# Side-chain replacements in a minibinder against YflN

## The starting design

The target is YflN, a putative bacterial metallo-hydrolase, and the binder is an 84-residue miniprotein.

Target sequence: MQRIIELTLQMPDGRKEVPIHPIVLQDDEYLTLVDCGFIGSLRLLEIELGKHGISIEQLTALVLTHHDHDHMGAAAALKRANPKIQIYSSLEESVYISAREKPLRLVQAEELQAQLPPQQQAFGRMFCDMLQRVEPVTVDAHLTDSQETGWCGGCQVLLSAGHTPGHISLYCKGLDAVIVGDAFALEHDTPVLANPQFTLDVEMAKRSMEKLLSLKARTYYCYHGGIYRP

Starting binder sequence: FWRELRRRGGTDPRAERELRRLMRLIRRGLKSPEEILDELKDVMEEYDEIPADLVFEIAEAMQKKSGDDEFVMRPFWVVYEHFF

A model of the two together, with the target as the first chain:
């Protein structure tokens, strides 16, 4: 049995931001989680999985679309709770996910911090501190553009760079669905670039969004904004 | 993004006193970060003219004392929602 399960995680306390949506790809052999939430969200993730009869220990794989804090934030805690889980990302993202190289988002945040007026510097330091708290994980295997995986009856890896250099999405052809990540977001039922002021390469991100939409899939699972059915 | 700070007028001395009290509580470890966050929200709601830089410093101090749970991001978002 093959199905895609949208999870919904909300940060506690008064936020205006919409919830985030990690995805489970389920089949008879694999339970694949695509992104895992924000720093400290493992318990919330466990509760949300439990609504679908899934425990942390049953997950066979974690796919990280990219290295941002709200996508990989619970990855290290998840690996400790389930040491058998296999962690995947693109090679290019893996150097930031493992902190073998300084995460590009942190580099960007520090450069912006250096330009802030004095009265805003504490706020900028808070953002940088949050990014520094992302615990790195070892990536067990790398995914490449156009690679076919066995998940959910067959998902093709699609390079969807721009938001970050190695960002990937998954195209589950048999279910006619795309797991978008942050290649685009959904606002008021309209595809838009995810967080464009922080997107590292806006022109490439636009091309990636167009690439995914050109598939004309029946369903797009956006990490920010939820399900889009064109 | 965070460069676009909404302007506030002068500073109410009562708000400043309350905020400095909260900073002392954080520095001395006399209340949990969650308790101080609730009090910070109360001060920000009660006064129209608050010193944003001191609010940012309090929020930063709370975040530094937080563990790796969902609370670690809450001071950031509370401050962001109020000022942006």
């Amino acid at each position: 049995m093959q199905r895609i399960i949208e999870l919904t995680l909300q940060m506690p306390d008064g936020r205006k931001e919409v919830p985030i949506h990690p995805i489970v790809l389920q089949d008879d052999e694999y339970l694949t989680l695509v992104d895992c939430g924000f720093i400290g969200s493992l318990r919330l993730l466990e509760i949300e999985l439990g609504k679908h009869g899934i425990s942390i220990e049953q997950l066979t794989a974690l796919v990280l679309t990219h290295h941002d804090h709200d996508h990989m934030g619970a990855a290290a805690a998840l690996k400790r709770a389930n040491p058998k889980i296999q962690i995947y990302s693109s090679l290019e993202e893996s150097v930031y996910i493992s902190a073998r190289e300084k995460p590009l988002r942190l580099v960007q945040a520090e450069e912006l911090q250096a330009q802030l007026p004095p009265q805003q510097q504490a706020f900028g330091r808070m953002f940088c501190d949050m990014l520094q708290r992302v615990e790195p994980v070892t990536v067990d295997a790398h995914l490449t553009d156009s690679q076919e995986t066995g998940w959910c009856g067959g998902c093709q890896v699609l390079l969807s760079a721009g938001h970050t250099p190695g960002h990937i999405s998954l195209y589950c052809k048999g279910l006619d669905a795309v797991i978008v990540g942050d290649a685009f977001a959904l606002e008021h039922d309209t595809p838009v670039l995810a967080n464009p002021q922080f997107t590292l390469d806006v022109e490439m991100a636009k091309r990636s969004m167009e690439k995914l939409l050109s598939l004309k899939a029946r369903t797009y699972y956006c990490y920010h904004g939820g399900i889009y059915r064109p | 993004f965070w460069r676009e700070l909404r302007r506030r007028g002068g500073t109410d001395p009562r708000a400043e006193r309350e905020l400095r009290r909260l900073m002392r509580l954080i520095r001395r470890g006399l209340k949990s970060p969650e308790e101080i966050l609730d009090e910070l929200k109360d001060v920000m709601e009660e006064y129209d003219e608050i010193p944003a830089d001191l609010v940012f410093e309090i929020a930063e101090a709370m975040q530094k004392k937080s563990g790796d749970d969902e609370f670690v991001m809450r001071p950031f978002w509370v401050v962001y929602e109020h000022f942006f």

All structures and outcomes described here are computed predictions, and none has been verified experimentally.

The binder's third and fourth helices lie against a helical stretch of the target. There, binder Phe56, Phe76, Val79, Tyr80 and Phe84 gather around target Phe123, while binder Ala59, Glu60 and Gln63 meet target Met126. The fourth helix also reaches a target loop containing Asp13 and Arg15, and the binder's N-terminal Phe1 and Trp2 rest on target Phe198.

Each candidate carries one replacement and is compared with the template, the best design so far, which is initially the starting design.

## Phe76→Asp

Applied to this binder, Phe76→Asp is predicted to be highly detrimental to binding. In the template, this fourth-helix ring packs against target Phe123, Met126 and Phe127, whereas the candidate cannot be placed on the target with confidence. Aspartate probably removes much of the hydrophobic contact and brings a charge into a patch poorly equipped to solvate it. Phe76 is retained.

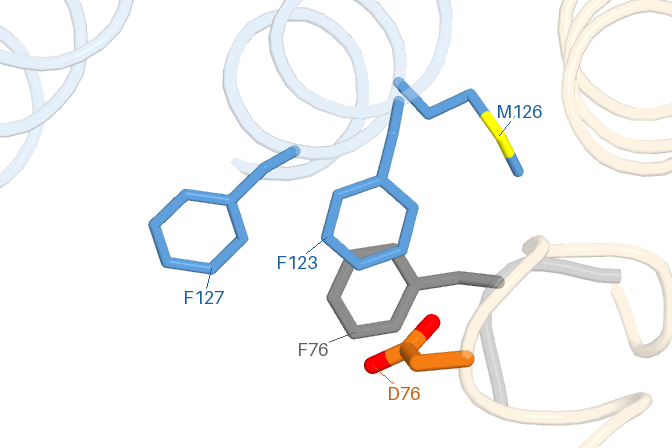
Phe76→Asp overlaid on the template's pose near target Phe123, Met126 and Phe127, with the old side chain gray, the new one orange and target residues blue. Here and below, any dashes link polar atoms that lie close in one sampled model; the text counts only contacts that most of the models share.

## Glu60→Lys

If Glu60→Lys were made, binding would probably be severely compromised. Glu60, in the third helix, lies against target Ala122, Arg125 and Met126 and forms a salt bridge with Arg125. No reliable pose emerges for the candidate, but a plausible explanation is that lysine turns an attraction to the arginine into a repulsion. The template is unchanged.

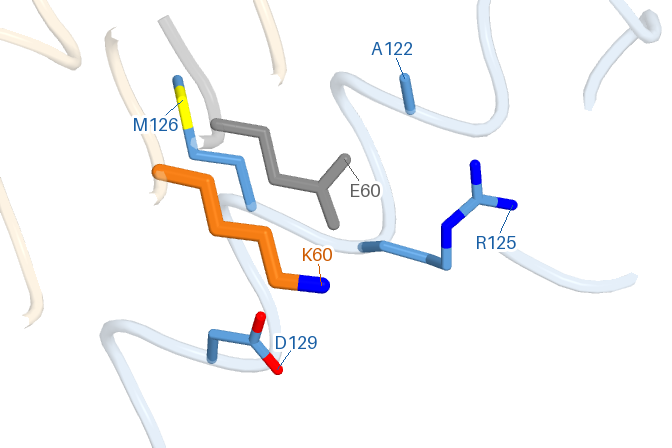
Glu60→Lys with target Ala122, Arg125, Met126 and Asp129.

## Glu60→Ala

The predicted effect of Glu60→Ala on binding, judged against the template, is roughly neutral. Alanine gives up the salt bridge and keeps only the contact with target Met126. Elsewhere, binder Glu57 meets target Ala122, Met73 meets target Ile39 and the Phe1 backbone hydrogen-bonds to target Gln197, while binder Arg3 loses its hydrogen bond to target Gln115.

The salt bridge therefore appears dispensable, which suggests that lysine suffers from the charge it adds rather than the charge it removes. Alanine offers no clear advantage and is not adopted.

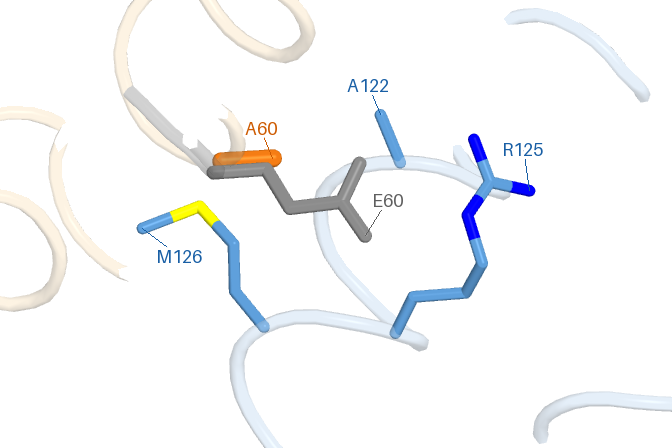
Glu60→Ala with target Ala122, Arg125 and Met126.

## Phe76→Gln

As a result of Phe76→Gln, much of the predicted affinity is lost. The ring's contacts with target Phe123, Met126 and Phe127 again give way to an uncertain pose. Since glutamine is uncharged, charge alone cannot account for both results at this position, and the shared cause is more likely the loss of a broad nonpolar surface. The phenylalanine stays.

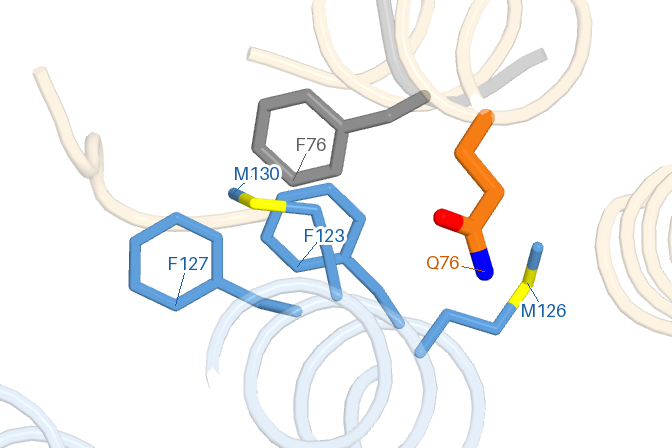
Phe76→Gln with target Phe123, Met126, Phe127 and Met130.

## Val79→Leu

With Val79→Leu, predicted binding goes down sharply. Val79, in the fourth helix, contacts target Phe123, and the leucine candidate has no dependable pose. Both side chains are hydrophobic, so shape is the likely issue: leucine branches farther from the backbone and may not fit among the residues crowded around the target ring. The template keeps valine.

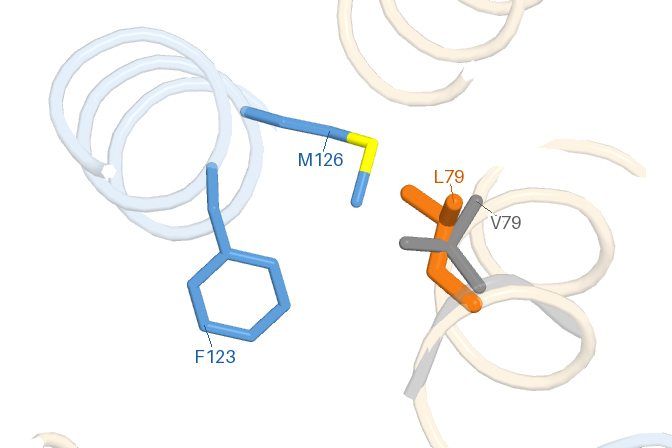
Val79→Leu with target Phe123 and Met126.

## Ala59→Gln

Ala59→Gln, when placed in the template, shifts predicted binding very unfavorably. The methyl group of Ala59 sits on the third helix, directly against target Met126. The candidate's placement is unresolved, and either the length of glutamine or its polar amide could be at fault in so close a nonpolar contact. The replacement is discarded.

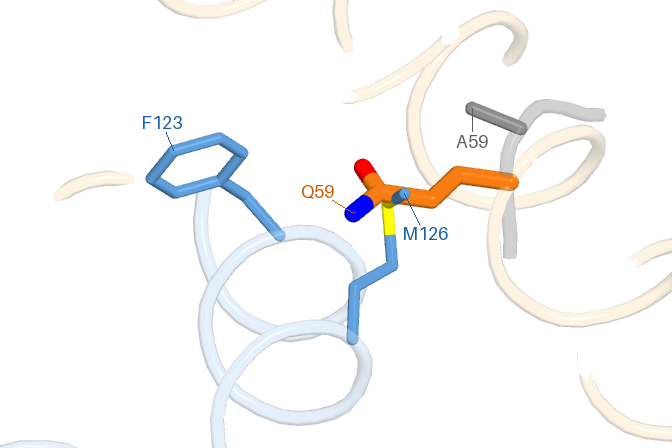
Ala59→Gln overlaid on the template's pose, with target Phe123 and Met126.

## Ala59→Met

In this binder, Ala59→Met is expected to be strongly detrimental to binding. The alanine's contact with target Met126 is again exchanged for an unreliable pose. Methionine is nonpolar and flexible, yet fares poorly just as glutamine does, which points to size rather than polarity. Ala59 remains.

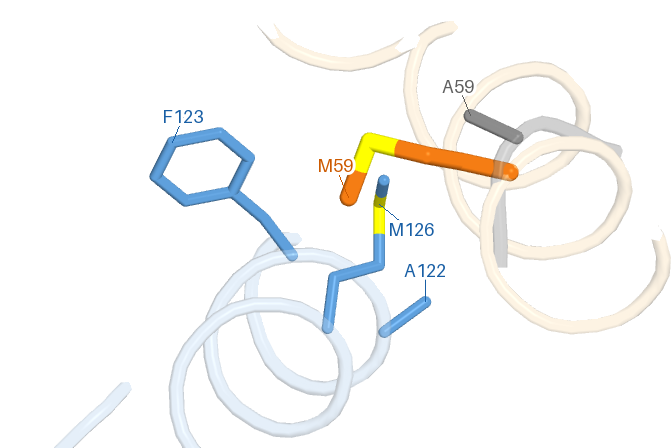
Ala59→Met overlaid on the template's pose, with target Ala122, Phe123 and Met126.

## Arg74→His

Were Arg74→His introduced, binding would be expected to weaken greatly. Arg74 extends from the fourth helix to Pro12 and Asp13 in a target loop, and with histidine the complex is no longer confidently modelled. Being shorter and mostly uncharged, histidine may lose both the reach to this loop and the electrostatic match with its aspartate. The arginine is kept.

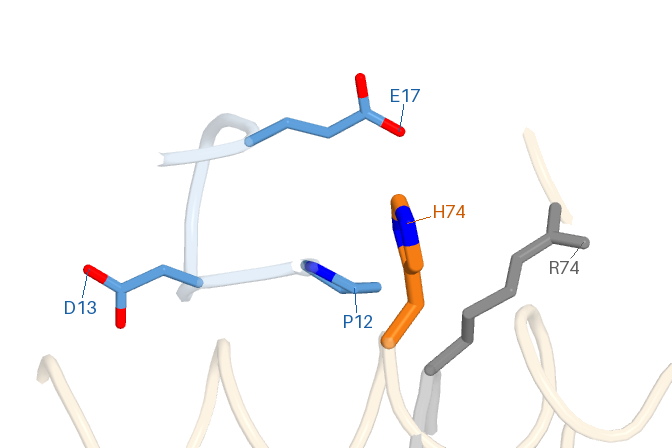
Arg74→His with target Pro12, Asp13 and Glu17.

## Asp69→Ser

Relative to the template, the computed effect of Asp69→Ser is a reduction in binding, though less severe than the preceding losses. Asp69 lies in a binder loop and only grazes target Ile39 and Gly40, yet the candidate lacks a trustworthy pose. Such marginal contacts do not explain the result; the aspartate may instead help shape the loop leading into the fourth helix. Serine is not carried forward.

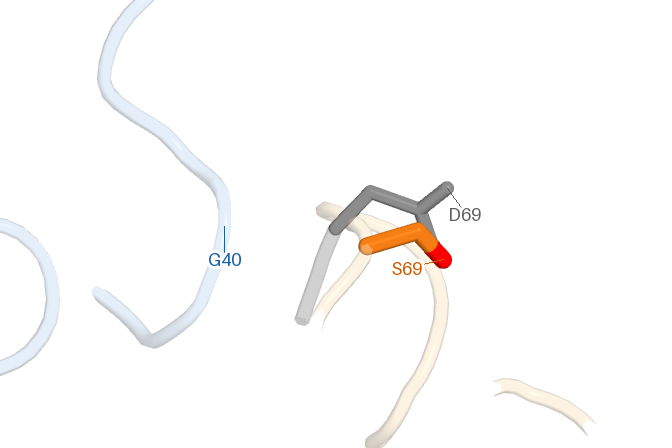
Asp69→Ser with target Gly40.

## Phe84→Val

Through Phe84→Val, a large share of the modelled affinity is lost. Phe84, the binder's C-terminal residue, rests on target Phe123, and the candidate's position on the target is uncertain. Valine preserves hydrophobicity but presumably lacks the reach and flat face that let one aromatic ring cover another. The template stands.

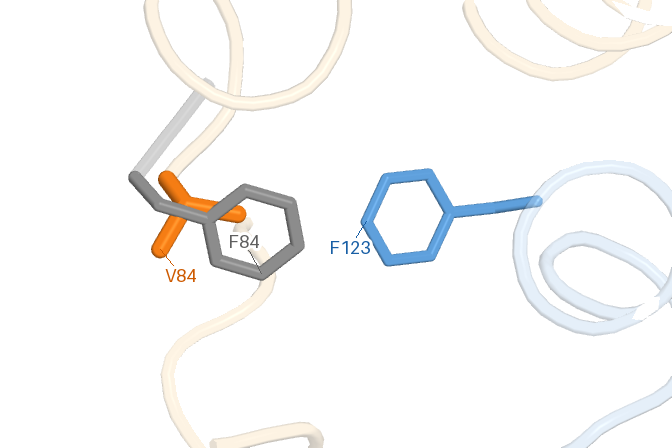
Phe84→Val with target Phe123.

## Ala59→Leu

With Ala59→Leu, predicted binding falls steeply. As with glutamine and methionine, no credible pose takes the place of the close contact with target Met126. Polar, flexible and branched side chains all fare badly here, so the simplest inference is that the helix approaches the target too closely to admit them. Alanine is retained.

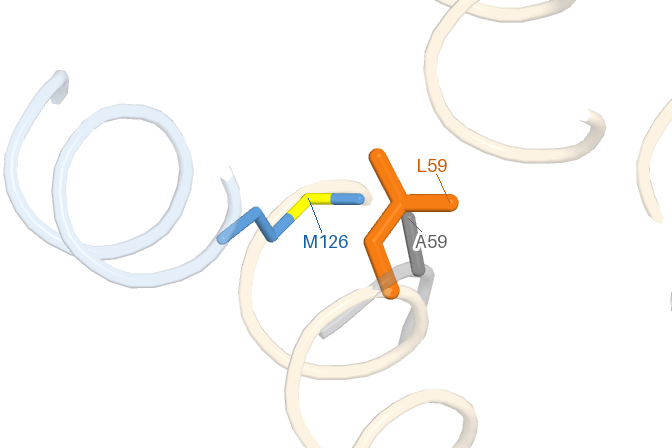
Ala59→Leu overlaid on the template's pose, with target Met126.

## Phe1→Met

Placed in the template, Phe1→Met shifts predicted binding favorably. The N-terminal phenylalanine packs against target Gln197 and Phe198, which methionine only brushes. Elsewhere, binder Glu70 gains a salt bridge with target Arg43 and Met73 gains contact with target Ile39, while binder Arg3 loses its hydrogen bond to target Gln115.

The local contacts do not account for the improvement, although a more flexible terminus may let the rest of the binder settle differently. This candidate becomes the template.

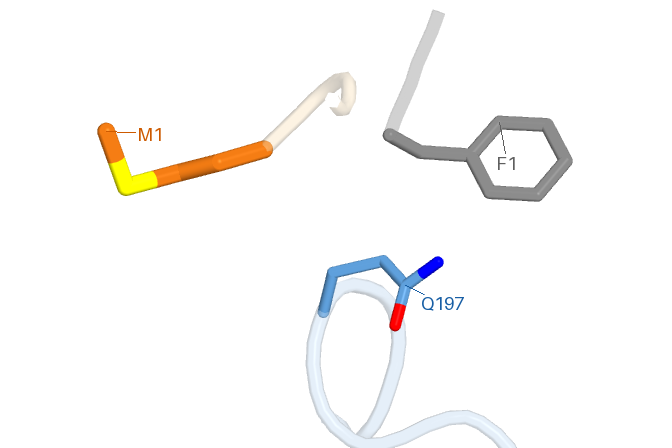
Phe1→Met with target Gln197, the previous binder being overlaid on the new pose.

## Tyr80→Lys

Applied to the Met1 template, Tyr80→Lys is predicted to be highly beneficial for binding. Tyr80, in the fourth helix, contacts target Phe123, and lysine keeps that contact, presumably through its aliphatic stem. At the N-terminus, binder Met1 now packs against target Leu112 and Gln197 and Arg3 against target Pro117, while Trp2 loses contact with target Leu116.

Lysine also places a positive charge near target Arg15, which would ordinarily be unfavorable, so the size of the gain is hard to explain locally. A slimmer side chain may ease crowding around target Phe123. The candidate, carrying Phe1→Met + Tyr80→Lys, becomes the template.

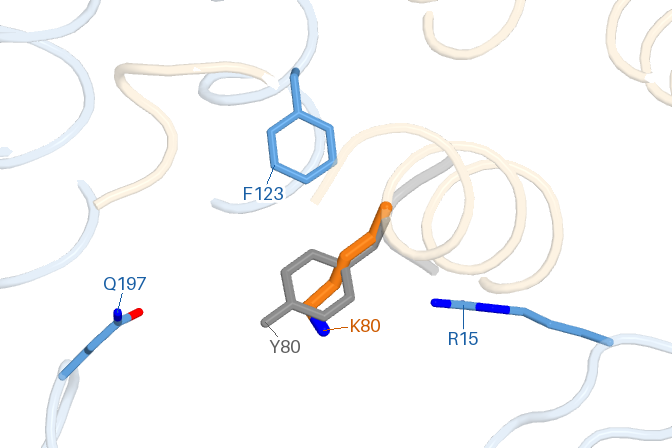
Tyr80→Lys with target Arg15, Phe123 and Gln197.

## Ser66→Pro

If Ser66→Pro were made, binding would probably be badly compromised. In the current template this loop serine makes only glancing contact with target Arg133, and proline has no persistent target contact. Farther away, binder Met1 trades its packing against target Gln197 for a backbone hydrogen bond, and binder Arg3 loses its backbone hydrogen bond to target Gln120.

Proline restricts the backbone and lacks an amide hydrogen, so it may distort the connection between the third and fourth helices. Ser66 is kept.

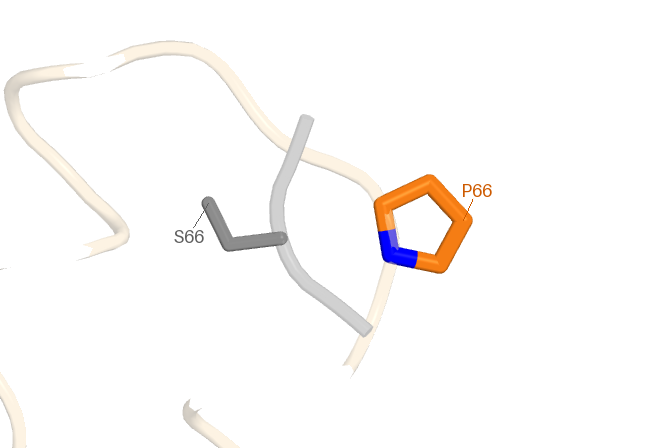
Ser66→Pro, with no target residue near enough to be drawn.

## Glu60→Tyr

Judged against the template, the expected effect of Glu60→Tyr on binding is about neutral. Tyrosine packs against target Arg125 and Met126 but forfeits the salt bridge and the contact with target Ala122. Binder Phe56 now meets Ala122, binder Lys64 forms a salt bridge with target Asp129, and binder Glu81 touches target Gly14.

Together with the alanine and lysine candidates, this suggests a position that tolerates very different sizes but disfavors positive charge. The template keeps Glu60.

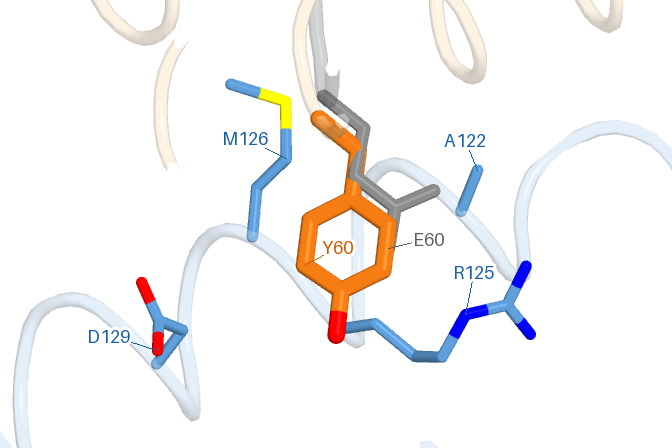
Glu60→Tyr with target Ala122, Arg125, Met126 and Asp129.

## The resulting design

The best design overall carries Phe1→Met + Tyr80→Lys. It is predicted to bind far better than the starting design, and its interface is modelled with confidence.

Final binder sequence: MWRELRRRGGTDPRAERELRRLMRLIRRGLKSPEEILDELKDVMEEYDEIPADLVFEIAEAMQKKSGDDEFVMRPFWVVKEHFF

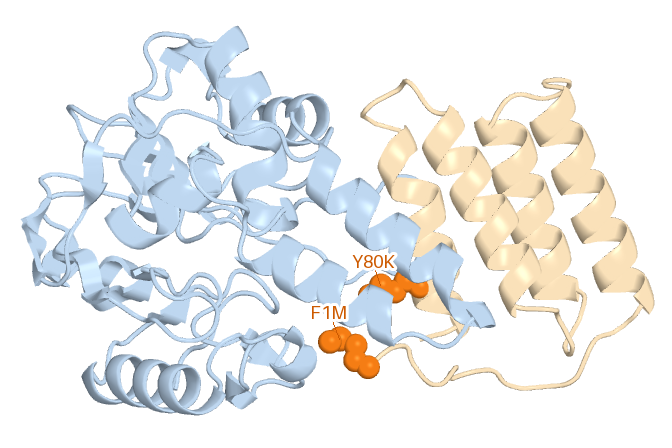
The whole final complex, with the target pale blue, the binder pale orange and the side chains that differ from the start as orange spheres.

## What the target asks of a binder

The predictions favor a closely fitted hydrophobic interface around target Phe123, Met126 and Phe127, carried by aromatic rings at binder positions 76 and 84, a compact valine at 79 and a small alanine at 59. They argue against polar residues at 76, a short side chain at 84 and added bulk at 59 or 79. Binder Trp2, Phe56 and Gln63 also contact this region, but their importance is untested.

Around this core, the predictions favor arginine at binder position 74, opposite target Asp13, and flexible side chains over the original rings at positions 1 (methionine) and 80 (lysine). Position 60 accepts glutamate, alanine or tyrosine, but a positive charge there, facing target Arg125, appears best avoided. Finally, they favor keeping binder Ser66 and Asp69, and especially avoiding proline at 66, even though both residues have little contact with the target.